# An antibody Fv against a Gemmatimonadota MoaD/ThiS family protein

Target, a MoaD/ThiS family protein from Gemmatimonadota: MTTPVRVFVNERPLEVPAGATARDAVRAADRGLERRLDDGSAYLTDGRGIRLAPETPLTAGSILRVVVTARQRIEGVDAHS

Starting Fv, numbered sequentially along each chain: VH: QVQLVQSGAEVKKPGSSVKVSCKASGGSISDFAISWVRQAPGQGLEWMGWIVSGGGFANYAQKFQGRVIITADESSNTAYMELNSLKSEDTAVYYCAKSSFISVPGGIKQLDFRFDIWGQGTMVTVSS VL: DIVLTQTPLSLPVSLGDQASISCRSSQSLVDDSGNTYLHWYLQKPGQSPKLLIYKVSNRASGVPDRFSGSGSGTDFTLKISRVEAEDLGVYFCSQSYGGSTYTFGAGTKLELK

All structures and binding outcomes described here were computed, and none was measured.

## CDR-H3 and the target's strand

The first design carried the swap heavy K109I, and its predicted binding was weaker than that of the template, the best design so far and at this point the starting Fv. In the template, heavy K109 formed a backbone-to-backbone hydrogen bond with E15, on a strand of the target. With isoleucine, the Fv could not be placed on the target with confidence, so no new contacts could be read. Isoleucine has the same backbone groups, so the old bond does not explain the loss. Removing a positive charge near the acidic E15 may have mattered. Lysine stayed.

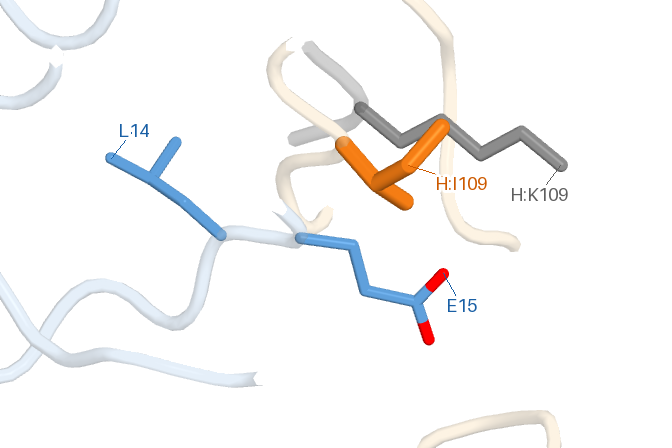
Heavy K109I near target L14 and E15, with the variant laid onto the earlier design's pose; the old side chain is gray, the new one orange and the target's residues blue. In every panel, a dashed line is a polar contact in that particular model; the discussion ignores those that don't recur across predictions.

## CDR-L1 and the target's helix

Put simply, light S33G was predicted to leave the Fv sticking to the target much as before. The serine had rested against target R31 and hydrogen-bonded to its backbone. Glycine, with no side chain, only grazed target D30 and G32. The serine's bond was apparently worth little, perhaps because water can readily replace an exposed hydrogen bond. The template was unchanged.

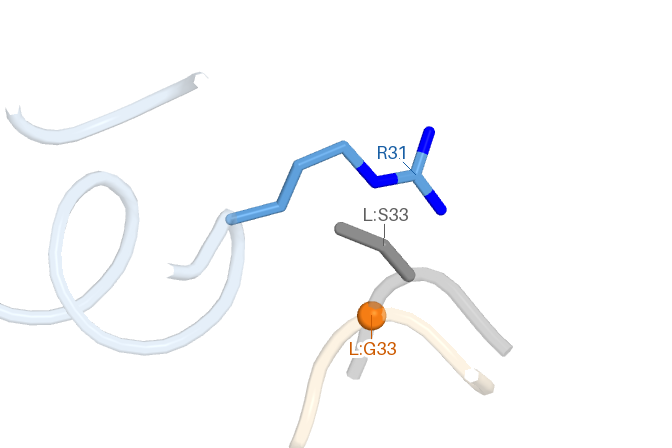
Light S33G beside target R31.

## CDR-H2 and target F8

The paired swaps heavy F57Y and heavy G106M were about neutral for predicted affinity. In CDR-H2, tyrosine lay against target F8 just as phenylalanine had, as might be expected when the ring is kept and only a hydroxyl is added. In CDR-H3, heavy G106 had brushed target P17, whereas the longer methionine reached target D24. A nonpolar side chain has little to offer an aspartate's charge, which may be why the new contact brought no evident benefit. Neither swap was kept.

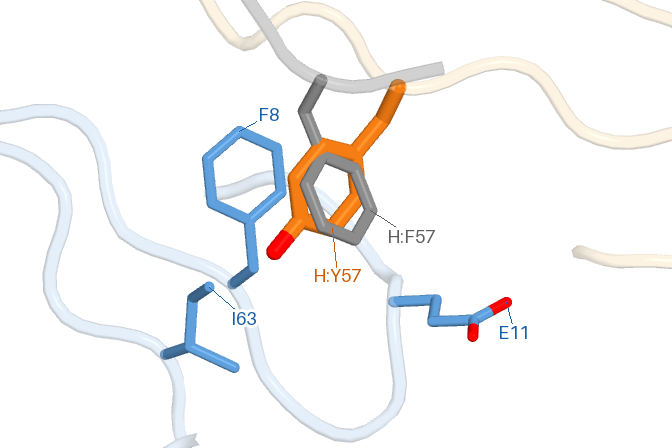
Heavy F57Y with target F8, E11 and I63.

The outcome of heavy F57V was no real change in modelled binding. The smaller valine lost steady contact with target F8, and the backbone hydrogen bond between heavy L111 and target P13 also disappeared. The contacts alone would have suggested a loss. Since phenylalanine, tyrosine and valine all fared similarly, the ring contact with F8 seemed dispensable. The template retained phenylalanine.

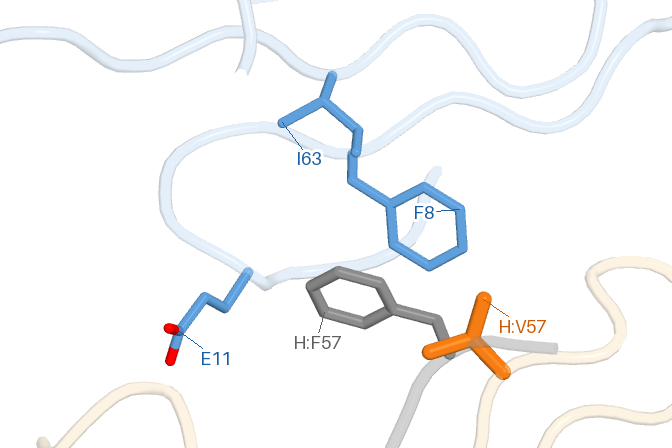
Heavy F57V with target F8, E11 and I63.

## Between the target's strand and helix

With heavy Q110M, predicted target binding was enhanced. The glutamine, in CDR-H3, had leaned on target L14. Methionine kept that contact and extended it to R12 on the same strand and A29 on the neighbouring helix. It is about as long and flexible as glutamine but lacks the polar amide, so it probably suited a surface formed by leucine, alanine and the hydrocarbon stem of an arginine. This design became the template.

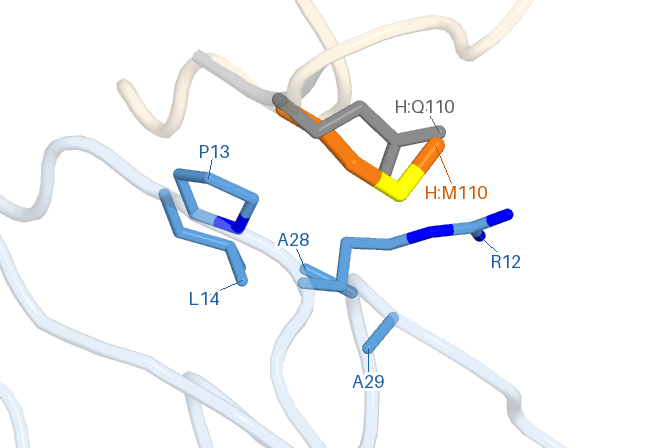
Heavy Q110M among target R12, P13, L14, A28 and A29.

The next design carried light Y37F, and its computed binding was on par with the template's. Both the tyrosine and the phenylalanine at this CDR-L1 position made only glancing contact with target R12. The swap removed just a hydroxyl, which seemingly had been doing little for the interface. It was not carried forward.

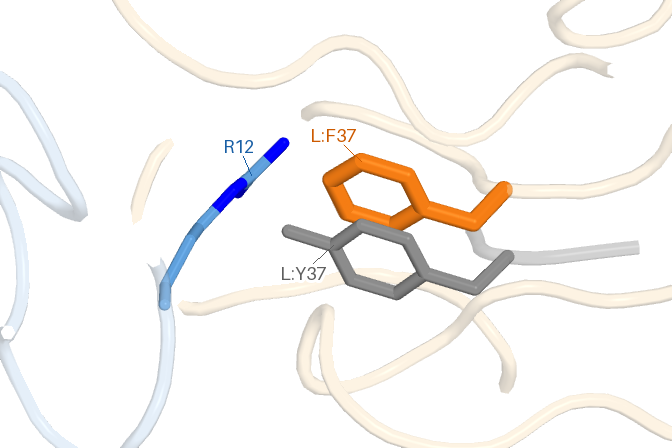
Light Y37F near target R12.

Together, heavy P105D and light G98Q made the Fv stick more tightly in the prediction. Neither original residue had held a steady contact with the target. The new aspartate in CDR-H3 formed a salt bridge with target R31, while the glutamine in CDR-L3 came lightly up against target R12, D30 and L33. Pairing an acid with a helix arginine is a plausible source of the gain, but the swaps were never tried separately, so neither can take the credit. Both entered the template.

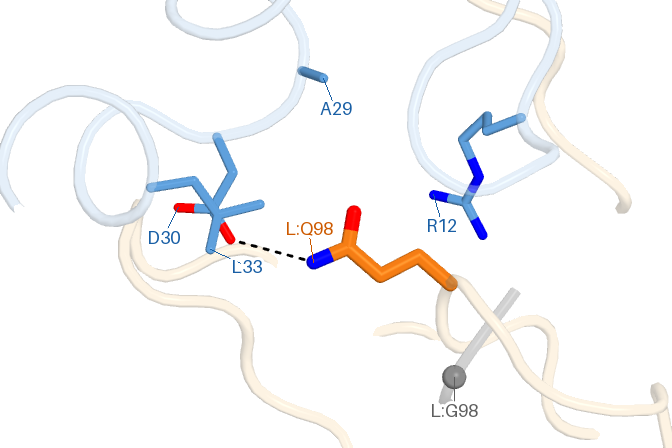
Light G98Q with target R12, A29, D30 and L33.

## The CDR-H3 side chains and their neighbours

The combination of heavy F101L and heavy K109Y sharply reduced predicted affinity. Heavy F101 had spread across target R6, P13, L14 and E15, and heavy K109 had paired its backbone with that of E15. The variant yielded no dependable model of the complex. Leucine offers less flat surface than phenylalanine, and tyrosine, like isoleucine earlier, removed the positive charge at heavy 109. Either change or both could have been responsible, and the pair was dropped.

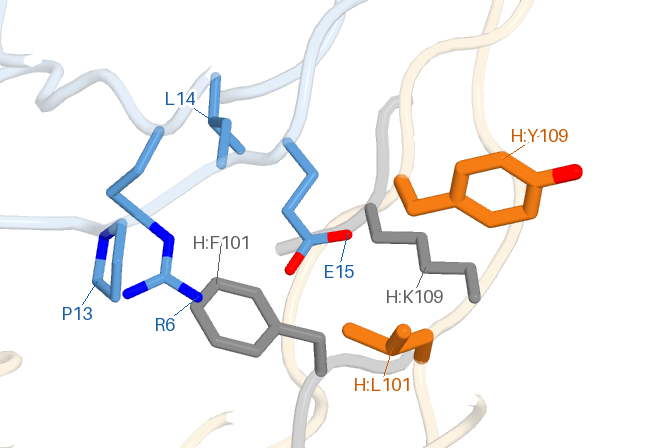
Heavy K109Y and heavy F101L with target R6, P13, L14 and E15.

The outcome of heavy I108G with light Y97F was a large loss of computed binding. Heavy I108 had nestled between target L14 and V16 on the strand and D24 and A28 on the helix. Light Y97, in CDR-L3, had only skimmed target R12. After the swaps, the Fv's position on the target was uncertain. Glycine would leave that largely nonpolar site empty and loosen the loop, making it the likelier cause, although the lost tyrosine hydroxyl could also have contributed. Neither swap was retained.

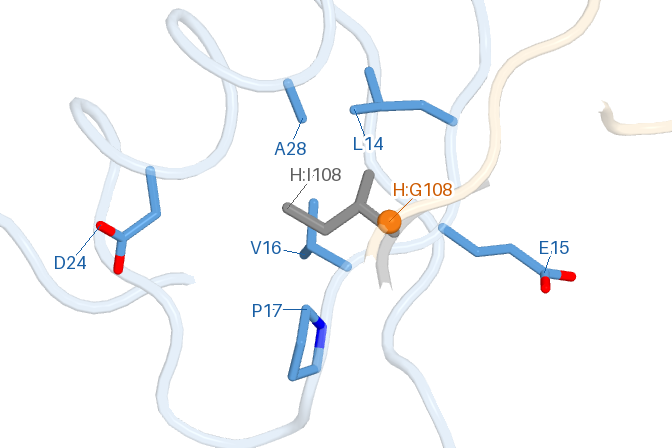
Heavy I108G with target L14, E15, V16, P17, D24 and A28.

In the design combining heavy G54S and light Y97L, predicted binding was greatly diminished. Heavy G54, in CDR-H2, had lacked any steady contact, and the serine gained a hydrogen bond to target R6. Leucine at light 97 gave up the tyrosine's faint touch on target R12, while light Q98 settled against that arginine. These contacts do not account for so large a drop. The glycine may have allowed a backbone shape that serine disfavors, or the tyrosine may have supported the surrounding loops. The template stayed as it was.

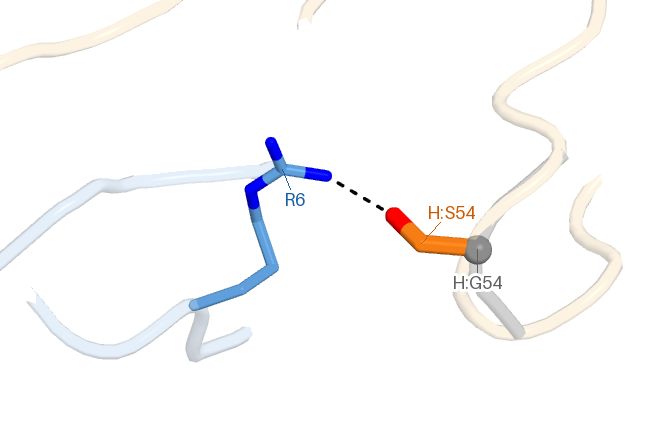
Heavy G54S beside target R6, with the old binder laid onto the new pose.

Heavy I108K was then assessed alone, and its modelled binding was far weaker than the template's. The isoleucine's packing against target L14, V16, D24 and A28 gave way to a complex that could not be predicted reliably. Although target D24 offered a possible partner for lysine, the rest of the site is nonpolar and would probably make a charge costly to bury. This single swap suggested a need for hydrophobic bulk at heavy 108, consistent with the earlier glycine design. Isoleucine was kept.

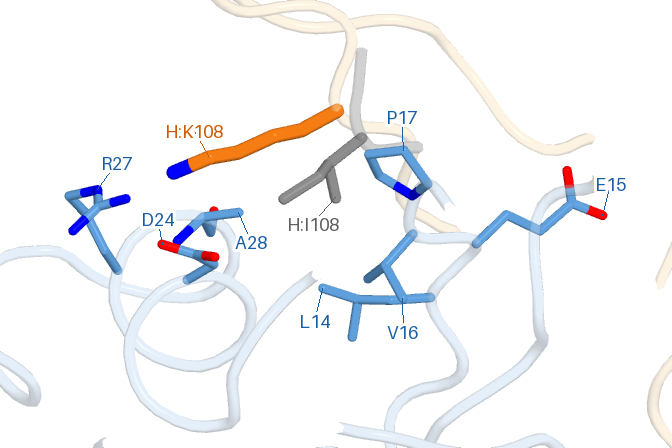
Heavy I108K, laid onto the earlier design's pose, with target L14, E15, V16, P17, D24, R27 and A28.

Heavy M110W was predicted to make the Fv stick much less tightly. Methionine had fitted among target R12, L14 and A29, but with tryptophan no convincing bound arrangement emerged. Both residues are hydrophobic, so the difference probably lay in shape. A space that accepted glutamine and favored methionine may be too narrow for a rigid double ring. Methionine remained in the template.

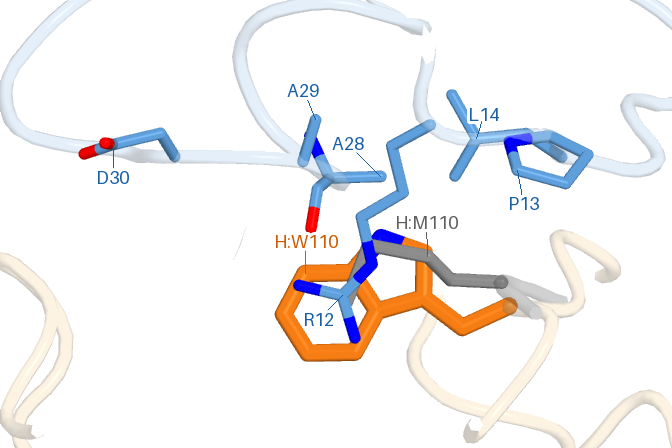
Heavy M110W among target R12, P13, L14, A28, A29 and D30.

## Around target R6 and P13

The swaps heavy D31N and heavy V52L together enhanced predicted affinity. In CDR-H1, the aspartate had made no steady contact, and the asparagine just reached target R6. In CDR-H2, leucine lay against target R6 and P13, as valine had. Elsewhere, light Q98 packed against target R12, and heavy F113 lost its contact with P13. Leucine's extra carbon may have filled the space more snugly, but the contacts give no clear explanation, and neither swap was tested alone. Both were carried into the new template.

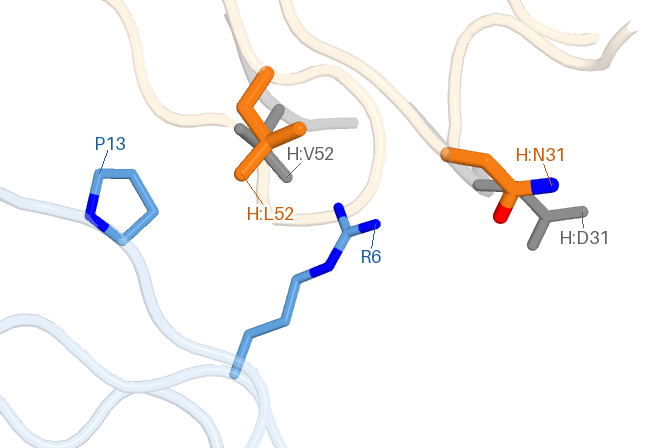
Heavy V52L and heavy D31N with target R6 and P13.

## CDR-L1 and target D30

The outcome of light D31N was a gain in predicted binding. The aspartate had sat close to target D30, placing negative charges side by side. Asparagine, nearly the same shape but neutral, packed against D30 instead, and relief of that repulsion is the simplest reading of the result. Heavy F113 also regained its contact with target P13, and the backbone of light S96 formed a hydrogen bond with target R12. This design became the template.

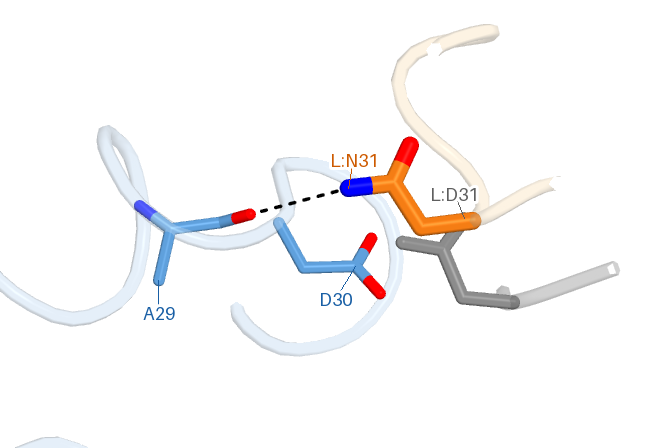
Light D31N with target A29 and D30.

## The edge of CDR-H2

With heavy A58T, predicted target binding was preserved. Neither alanine nor threonine made steady contact with the target, so the added hydroxyl and methyl had no evident partner there. The hydrogen bond from light S33 to the backbone of target R31 was lost with no apparent cost, echoing light S33G. The swap was not adopted.

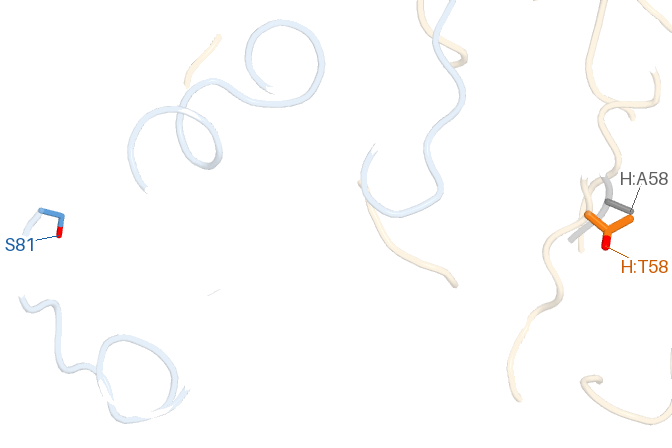
Heavy A58T with target S81.

## The resulting Fv

The best design overall carried heavy D31N, V52L, P105D and Q110M, with light D31N and G98Q. Its predicted binding was far stronger than that of the starting Fv, and its interface was modelled with confidence.

Final sequence: VH: QVQLVQSGAEVKKPGSSVKVSCKASGGSISNFAISWVRQAPGQGLEWMGWILSGGGFANYAQKFQGRVIITADESSNTAYMELNSLKSEDTAVYYCAKSSFISVDGGIKMLDFRFDIWGQGTMVTVSS VL: DIVLTQTPLSLPVSLGDQASISCRSSQSLVNDSGNTYLHWYLQKPGQSPKLLIYKVSNRASGVPDRFSGSGSGTDFTLKISRVEAEDLGVYFCSQSYQGSTYTFGAGTKLELK

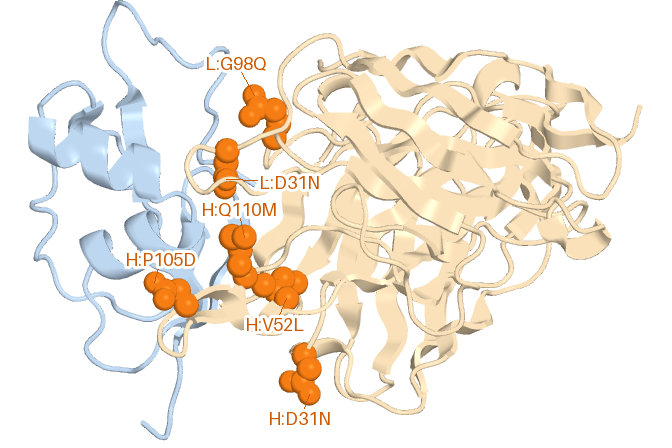
The whole final complex, with the target pale blue, the binder pale orange and the side chains that differ from the start shown as orange spheres.

## What the predictions favor

The predictions favor a CDR-H3 that runs along the target's R12 to V16 strand, with the backbones of heavy K109 and L111 bonded to target E15 and P13. Between that strand and the helix, they favor a hydrophobic isoleucine at heavy 108 and a slim, flexible methionine at heavy 110. Lysine at heavy 108, tryptophan at heavy 110 and isoleucine at heavy 109 are swaps to avoid. Target P13 was covered by the nonpolar heavy W50, L52, F101, L111 and F113. Heavy F101, heavy G54 and light Y97 are safest left alone, although they were changed only in pairs.

Beside target D30, the predictions favor a neutral amide at light 31 over an acid. That preference may be local, since light D32 remained near D30 while forming a salt bridge with target R36 in the final model. Heavy D105 and light Q98 helped as a pair, but the salt bridge from heavy D105 to target R31 was not among the final contacts. Heavy N31 and L52 were likewise favored only as a pair. Heavy 57 and 58 and light 33 and 37 tolerated the swaps tried. Overall, this target appears to want well-fitted nonpolar side chains along its strand and an uncharged residue facing D30, with no charge or excess bulk pushed between strand and helix.